# Mutating a minibinder against a galectin-1-like protein

The surface in question lies on a galectin-1-like protein from Metatheria (marsupials), and consists of strands and loops near the start of the chain together with a strand near its end. The binder is a 67-residue miniprotein.

Target sequence: MSSFRDPAQPGESQQHCSFSLMAEDLVTCNLDIKPGVCIKIVGDVPPEAKHFVLDLGKDPDNIGLNFNPRFKYLKDTKIIICNSKKDKVSGKDQKVKQFPFEPGKAVEVSITFETMHFKVKLPNGYEFTFPNRLQLEKINYLAMSGDIKFKSLTLD

Starting binder: MERRRRERDGFIFEYFLDNGTVELRIRPKDPDDPSPPIIIEFKDPSDLDDLERPENLEKLAAFLRRR

Here is the predicted structure of the unmutated complex.
């Protein structure tokens, strides 16, 4: 019996959802992601990328983390902008100057949803937090858009 | 609008295809389960058959069972 020393079935019973697919945009609803879950997104950034966006929240009008790396967008160059949105109203920007992303290359971002904040891990190992301003108890909405092509999503 | 349907591991996977957009809705097979469907939308996916691969459906079902 393959599980008599291992209480779980082999393979995926110990892991959250993971799938791989190339696509322009990704939008998900009703995910029910609870605190402690790590969200990992991999995508390809085109050579002339200006910015991309990852939104984590309740719905499009209530975003706990709007994660917006800006290569060259508006007045910003190579800076990450993080913000929140409550009832369609944006909060105050948090600027992150570490920018380990390059146009024309793949990017990987890991975000752990926790009770008090989002913990963001960048490809170069730099980590930072963004406060859970909306006091979300779960993440139901995940969207990726802008100058990035979706490759994979892992919920751990 | 094209539709595809798969049933696996107690869930119904419905794919709605419209002009380069694919919407995947995943809901419990049990009609008495009130859980709202998970909705995943892909714009211009590279290969729709990859979305229907048993490996991908099994991973999604495993995630749903843990909720």
């Amino acid at each position: 019996m393959s599980s008599f020393r291992d209480p779980a079935q082999p393979g995926e019973s110990q892991q959250h959802c993971s799938f791989s697919l190339m696509a322009e945009d990704l939008v998900t609803c009703n995910l029910d992601i609870k605190p402690g879950v790590c969200i990992k997104i991999v995508g390809d950034v085109p050579p002339e990328a200006k910015h991309f966006v990852l939104d984590l929240g309740k719905d499009p009008d209530n975003i706990g983390l709007n994660f917006n790396p800006r290569f060259k967008y508006l007045k910003d160059t190579k800076i990450i902008i993080c913000n929140s949105k409550k009832d369609k109203v944006s909060g105050k920007d948090q600027k992150v100057k570490q920018f380990p992303f390059e146009p024309g290359k793949a990017v990987e971002v890991s975000i752990t949803f926790e009770t008090m904040h989002f913990k963001v891990k960048l490809p170069n190992g730099y980590e930072f937090t963004f406060p859970n301003r909306l006091q979300l108890e779960k993440i139901n909405y995940l969207a990726m858009s802008g100058d990035i092509k979706f490759k994979s999503l892992t919920l751990d | 609008m094209e539709r595809r349907r798969r049933e696996r591991d107690g869930f119904i996977f419905e794919y709605f295809l419209d002009n380069g957009t694919v919407e995947l809705r995943i809901r419990p097979k049990d009609p008495d389960d009130p859980s709202p469907p998970i909705i995943i939308e892909f714009k211009d996916p590279s290969d729709l058959d990859d979305l229907e691969r048993p490996e991908n459906l099994e991973k999604l079902a495993a995630f749903l069972r843990r909720r």

Every structure and outcome here is inferred from computer prediction, not measured. Each design is compared with the working design, the best so far, and all mutations are in the binder.

## K to R at position 43

K43 sits on the binder's fourth strand, with no assignable contacts because the starting binder has no reliable placement. How would this variant fare against it?

Result: Likely on par. Exchanging positive side chains leaves the placement uncertain, and K43 stays.

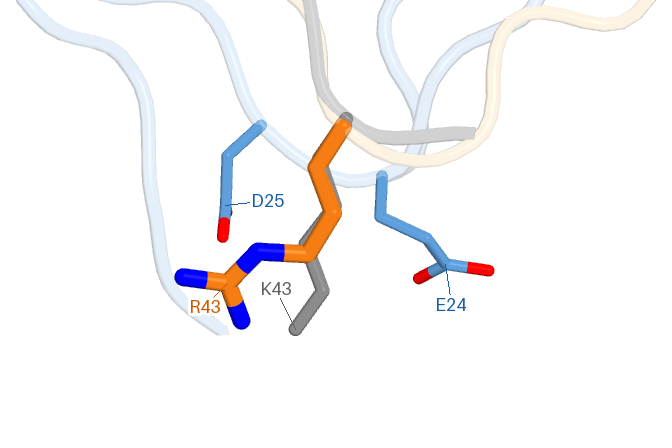
K to R at position 43 near target E24 and D25, with the old side chain gray, the new one orange and target residues blue. These views use one predicted model apiece and draw its polar contacts as dashes; a bond that most other predictions lack is treated as absent in the text.

## L to F at position 51

L51, in the binder's first helix, likewise has no assignable contacts. Should this be considered a gain-of-binding mutation?

Result: Yes, it is predicted to gain binding. The binder now docks convincingly, with F51 against target F150, perhaps anchored by the two aromatic rings. This becomes the working design.

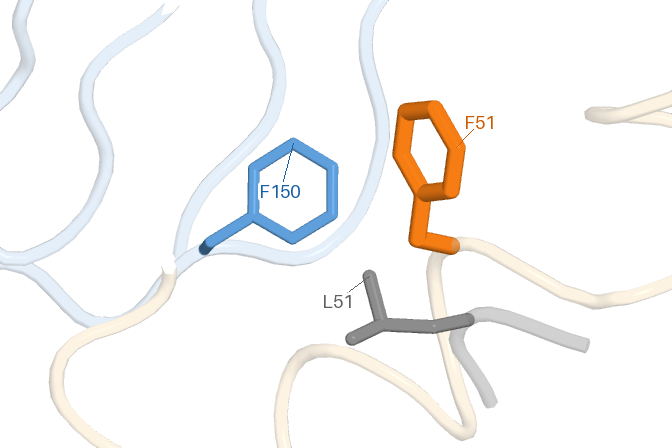
L to F at position 51 near target F150, with the designs superimposed.

## I to V at position 39

Binder I39, on the fourth strand, forms a backbone hydrogen bond with target C29. Does valine make it bind better?

Result: No, predicted binding stays about the same. V39 keeps the bond, which needs no particular side chain, and touches target C17, while binder I38 meets target L31. I39 stays.

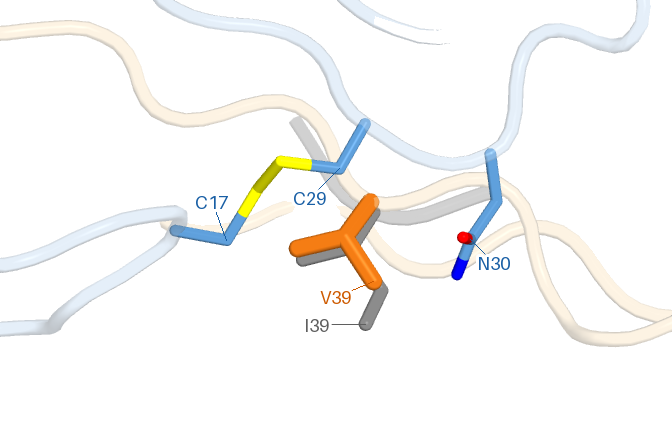
I to V at position 39, with target C17, C29 and N30.

## I to Y at position 39, R to H at position 67

Binder I39 pairs with target C29. The binder's terminal R67 hydrogen-bonds to the backbone of target N30 and L31 and rests on D32. Does this variant retain less affinity?

Result: Yes, far less is predicted, with no reliable placement. Histidine may lack arginine's reach, or tyrosine may crowd the paired strands.

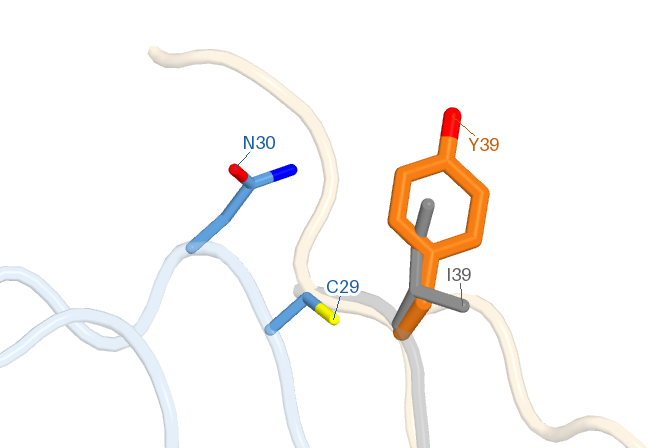
I to Y at position 39 near target C29 and N30, with the designs superimposed.

## F to L at position 63

F63, in the binder's second helix, nestles against target I33, V37 and L155. True or false: leucine would outperform it.

Result: False, it is predicted to underperform badly, and the docking becomes uncertain. This nonpolar patch probably needs the ring's broad surface.

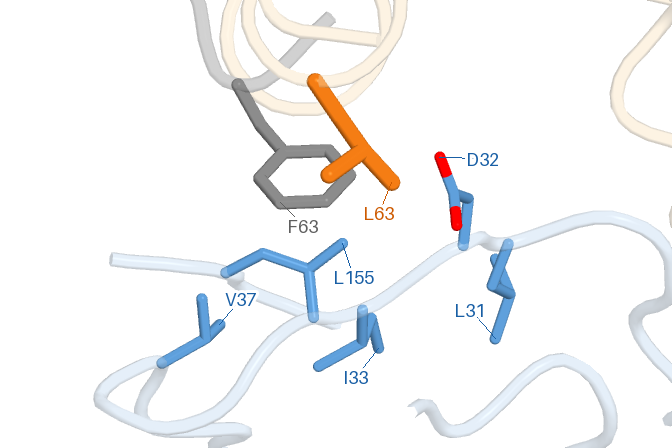
F to L at position 63, with target I33, V37 and L155.

## P to E at position 37, I to E at position 39

The backbone of binder loop residue P37 hydrogen-bonds to target N30, and binder I39 pairs with C29. What affinity change is expected?

Result: A large predicted decrease, with no dependable pose. Losing proline's rigidity or adding two negative charges could unsettle the strand pairing.

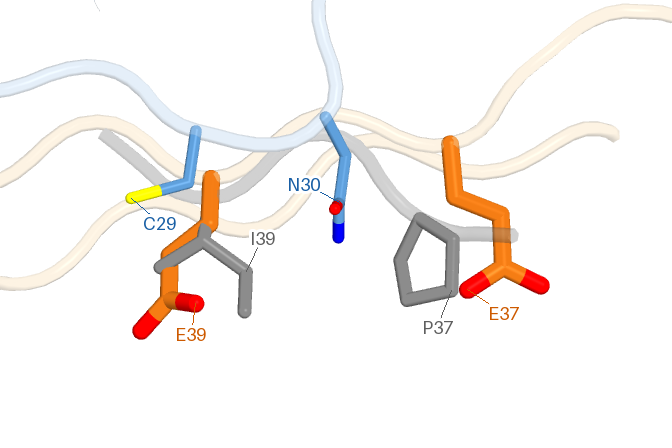
P to E at position 37 and I to E at position 39 near target C29 and N30, with the designs superimposed.

## I to R at position 39, F to Y at position 42

On the binder's fourth strand, I39 pairs with target C29 and F42 lies against L26. How would this variant fare?

Result: Likely worse, and its placement is unclear. Both mutations make nonpolar positions more polar, and either could be responsible.

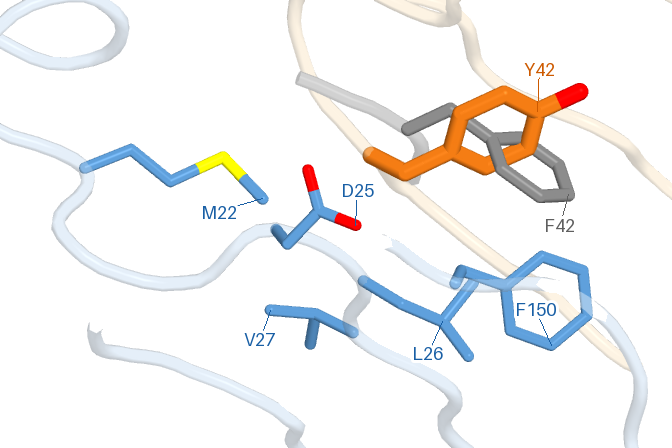
F to Y at position 42 near target D25, L26 and F150, with the designs superimposed.

## D to Q at position 44, D to Y at position 47

Both binder loop aspartates form salt bridges with target K149. D47 also touches target F150 and sits near the like-charged D25. Is this a gain-of-binding variant?

Result: No, it is predicted to lose binding. Q44 only grazes target D25, while Y47 lies against D25, K149 and F150. That packing may not repay the loss of both salt bridges.

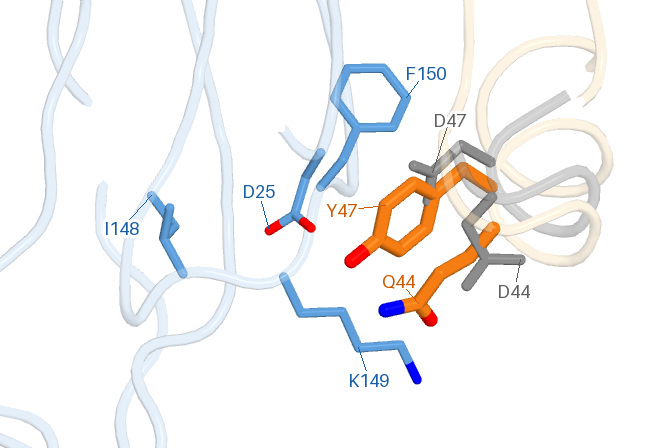
D to Q at position 44 and D to Y at position 47, with target D25, K149 and F150.

## F to R at position 42

Binder F42 rests on target L26. Does arginine improve binding?

Result: No, it is predicted to bind worse. R42 forms a salt bridge and a hydrogen bond with target D25 and touches L26 and F150. Binder E41 and K43 gain packing on target L21 and M22, while binder K43 and D47 lose it on D25 and F150. The new contacts do not explain the decline, but burying a charge may be costly.

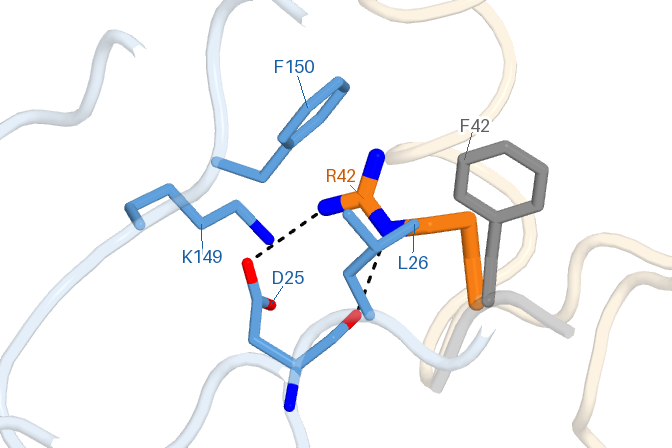
F to R at position 42, with target D25, L26 and F150.

## D to Y at position 47, R to A at position 67

Binder D47 bridges to target K149, and binder R67 bonds to the backbone of target N30 and L31. Does this variant retain less affinity?

Result: Yes, less is predicted, and no clear pose emerges. Neither new side chain can reproduce those polar contacts, so either may contribute.

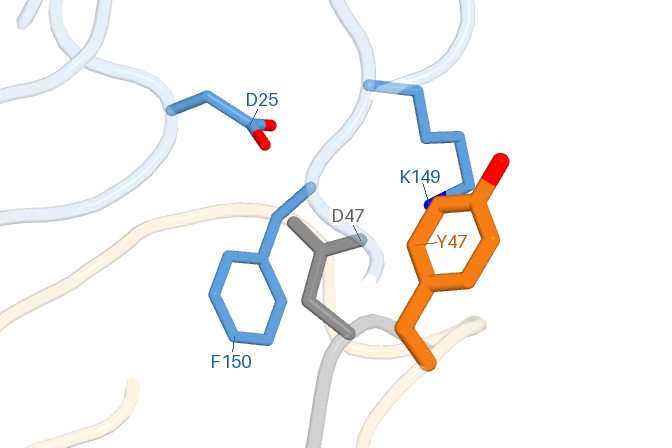
D to Y at position 47 near target D25, K149 and F150, with the designs superimposed.

## P to K at position 37, K to M at position 43

Binder P37 bonds to target N30. Binder K43 lies against target E24 and D25, pairing with D25's backbone. True or false: this variant would outperform the working design.

Result: False, it is predicted to fall far behind, without reliable docking. Methionine removes a positive charge beside two acids, and losing proline may loosen the loop.

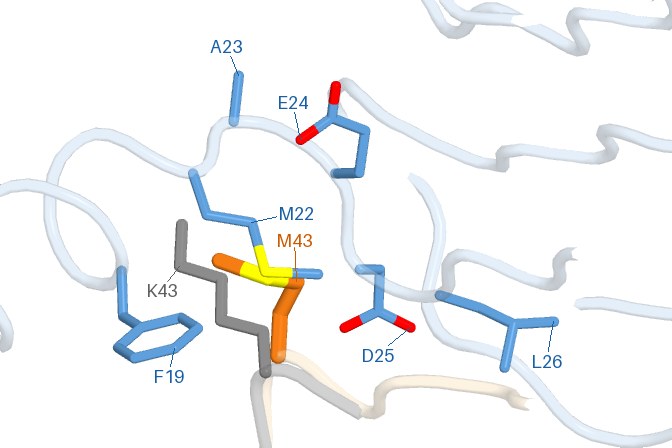
K to M at position 43 near target E24 and D25, with the designs superimposed.

## I to T at position 39, F to L at position 51

Binder I39 pairs with target C29, and binder F51 touches F150. What affinity change is expected?

Result: A large predicted decrease. The placement is uncertain again, as it was with the original L51, so that reversal could suffice whatever threonine does.

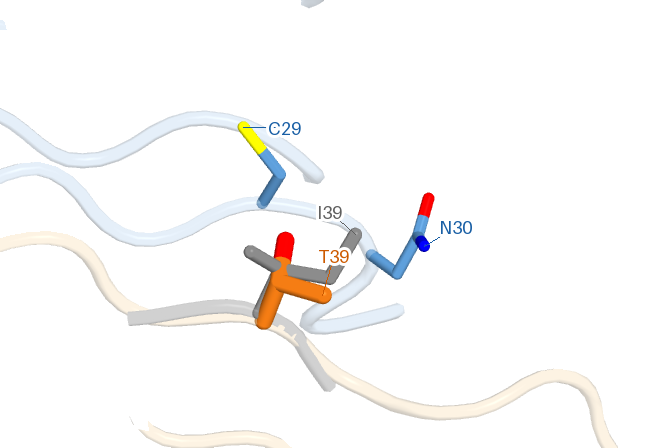
I to T at position 39 near target C29 and N30, with the designs superimposed.

## I to M at position 39, F to I at position 63

Binder I39 pairs with target C29, while binder F63 covers I33, V37 and L155. How would this variant fare?

Result: Likely far worse, with no trustworthy pose. This fits the earlier cost of removing the ring at 63, though methionine may contribute.

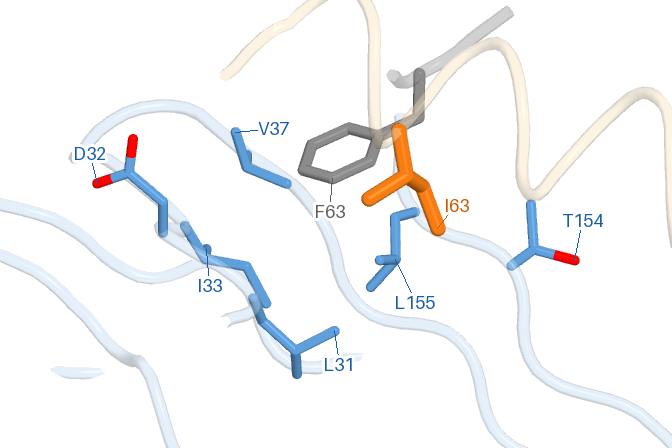
F to I at position 63 near target I33, V37 and L155, with the designs superimposed.

## F to I at position 51, R to H at position 67

Binder F51 meets target F150, and binder R67 reaches N30, L31 and D32. Is this a gain-of-binding variant?

Result: No, a large loss is predicted, and docking is unresolved. Isoleucine, like leucine, may be a poor substitute for the ring, but histidine's effect cannot be separated.

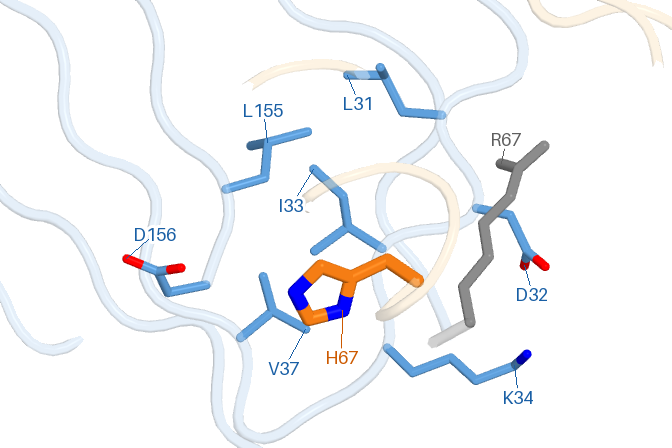
R to H at position 67 near target L31 and D32, with the designs superimposed.

## D to P at position 47, K to S at position 59

Binder D47 contacts target K149 and F150, close to D25. K59, in the binder's second helix, just brushes target T154. Does this pair improve binding?

Result: Yes, predicted binding goes up. P47 keeps the contact with target F150, S59 grazes T154 and L155, and binder N56 meets S152. Both salt bridges to target K149 disappear, so they are evidently dispensable here. Less repulsion from D25, a stiffer loop or a smaller residue at 59 might explain the gain. Both mutations enter the working design.

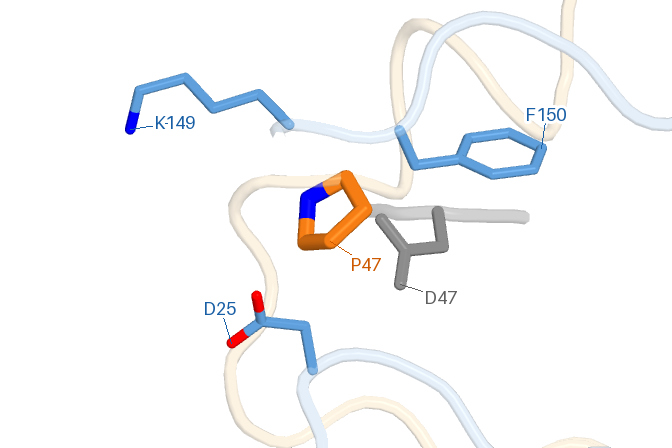
D to P at position 47, with target D25, K149 and F150.

## F to E at position 42, R to F at position 67

Binder F42 lies on target L26, and binder R67 bonds to the backbone of target N30 and L31. Does this variant retain less affinity?

Result: Yes, far less is predicted, with no credible placement. Glutamate would put an acid near target D25, and phenylalanine's side chain cannot make arginine's hydrogen bonds. Either could matter.

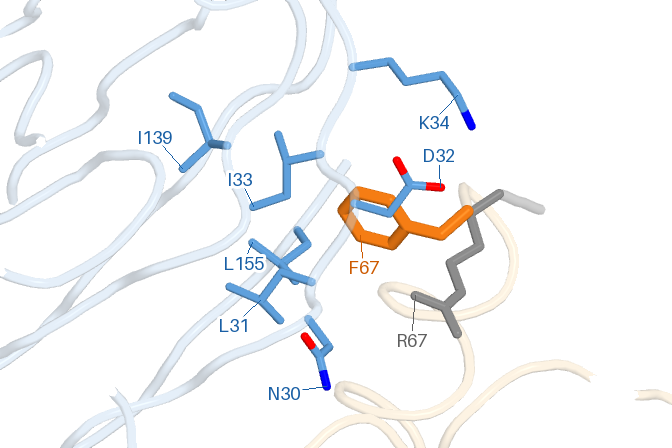
R to F at position 67 near target N30, L31 and D32, with the designs superimposed.

## S to Y at position 59

Binder S59 lightly touches target T154 and L155. True or false: tyrosine would outperform it.

Result: False, it is predicted to do far worse, and the pose becomes doubtful. A rigid ring may not fit where small serine and flexible lysine both did.

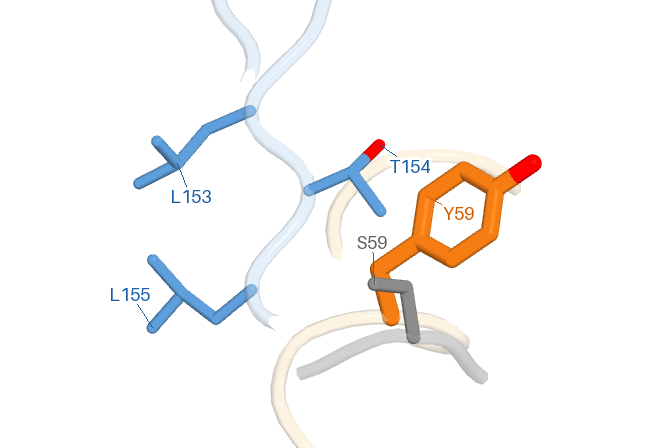
S to Y at position 59, with target L153, T154 and L155.

## E to S at position 41, N to F at position 56

Binder strand residue E41 touches target C17 and M22 and pairs with V27's backbone. N56, in the binder's second helix, hydrogen-bonds to the backbone of target K151 and touches S152. What affinity change is expected?

Result: A large predicted increase, with a shifted pose. S41 keeps the pairing with target V27, and F56 settles on L21. Binder I40 gains target F19, and binder F42 gains L21 and A23. Binder D50 loses its salt bridge and packing with target K151, and binder K43 its backbone bond to D25. A larger nonpolar cluster may outweigh these losses, though neither mutation is tested alone. Both are kept.

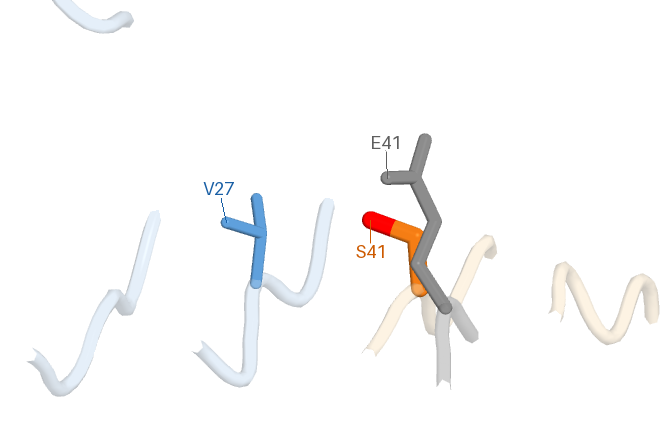
E to S at position 41 near target V27, with the designs superimposed.

## What this target wants from a binder

That last design is the best overall, with a confidently modelled interface and far better predicted binding than the start. It carries S41, P47, F51, F56 and S59.

Final binder: MERRRRERDGFIFEYFLDNGTVELRIRPKDPDDPSPPIIISFKDPSPLDDFERPEFLESLAAFLRRR

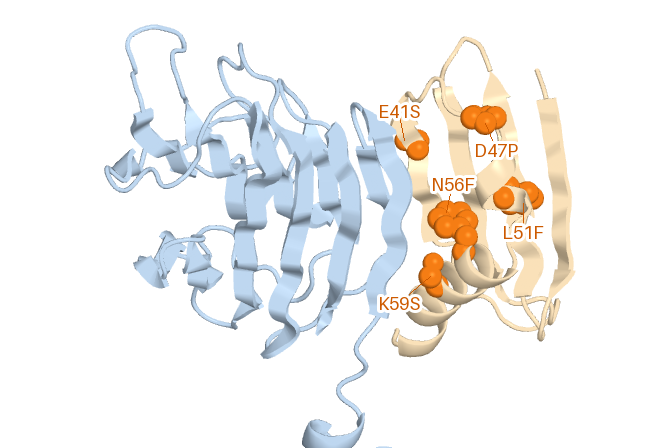
The final complex, with the target pale blue, the binder pale orange and side chains that differ from the start as orange spheres.

The predictions favor a binder strand that pairs with the target's backbone: binder P37, I39, S41 and K43 bond to target N30, C29, V27 and E24, respectively. Isoleucine or valine suits position 39.

They also favor nonpolar side chains alongside that strand. Binder I40, F42, F56 and L60 together cover target F19, L21, A23 and L26, and F63 now covers C17, S18, F19, L153 and L155. Binder F51 first establishes a pose, though neither it nor P47 is among the final contacts.

Positive residues suit the edges, with binder K43 bridging to target D25, R66 lying on Q15, C17 and L155, and R67 reaching N30, L31 and D32. Every replacement of R67 fares worse, but always alongside another mutation.

The predictions argue against charge at binder position 42, tyrosine at 59, and trading the ring at 63 for a smaller aliphatic side chain.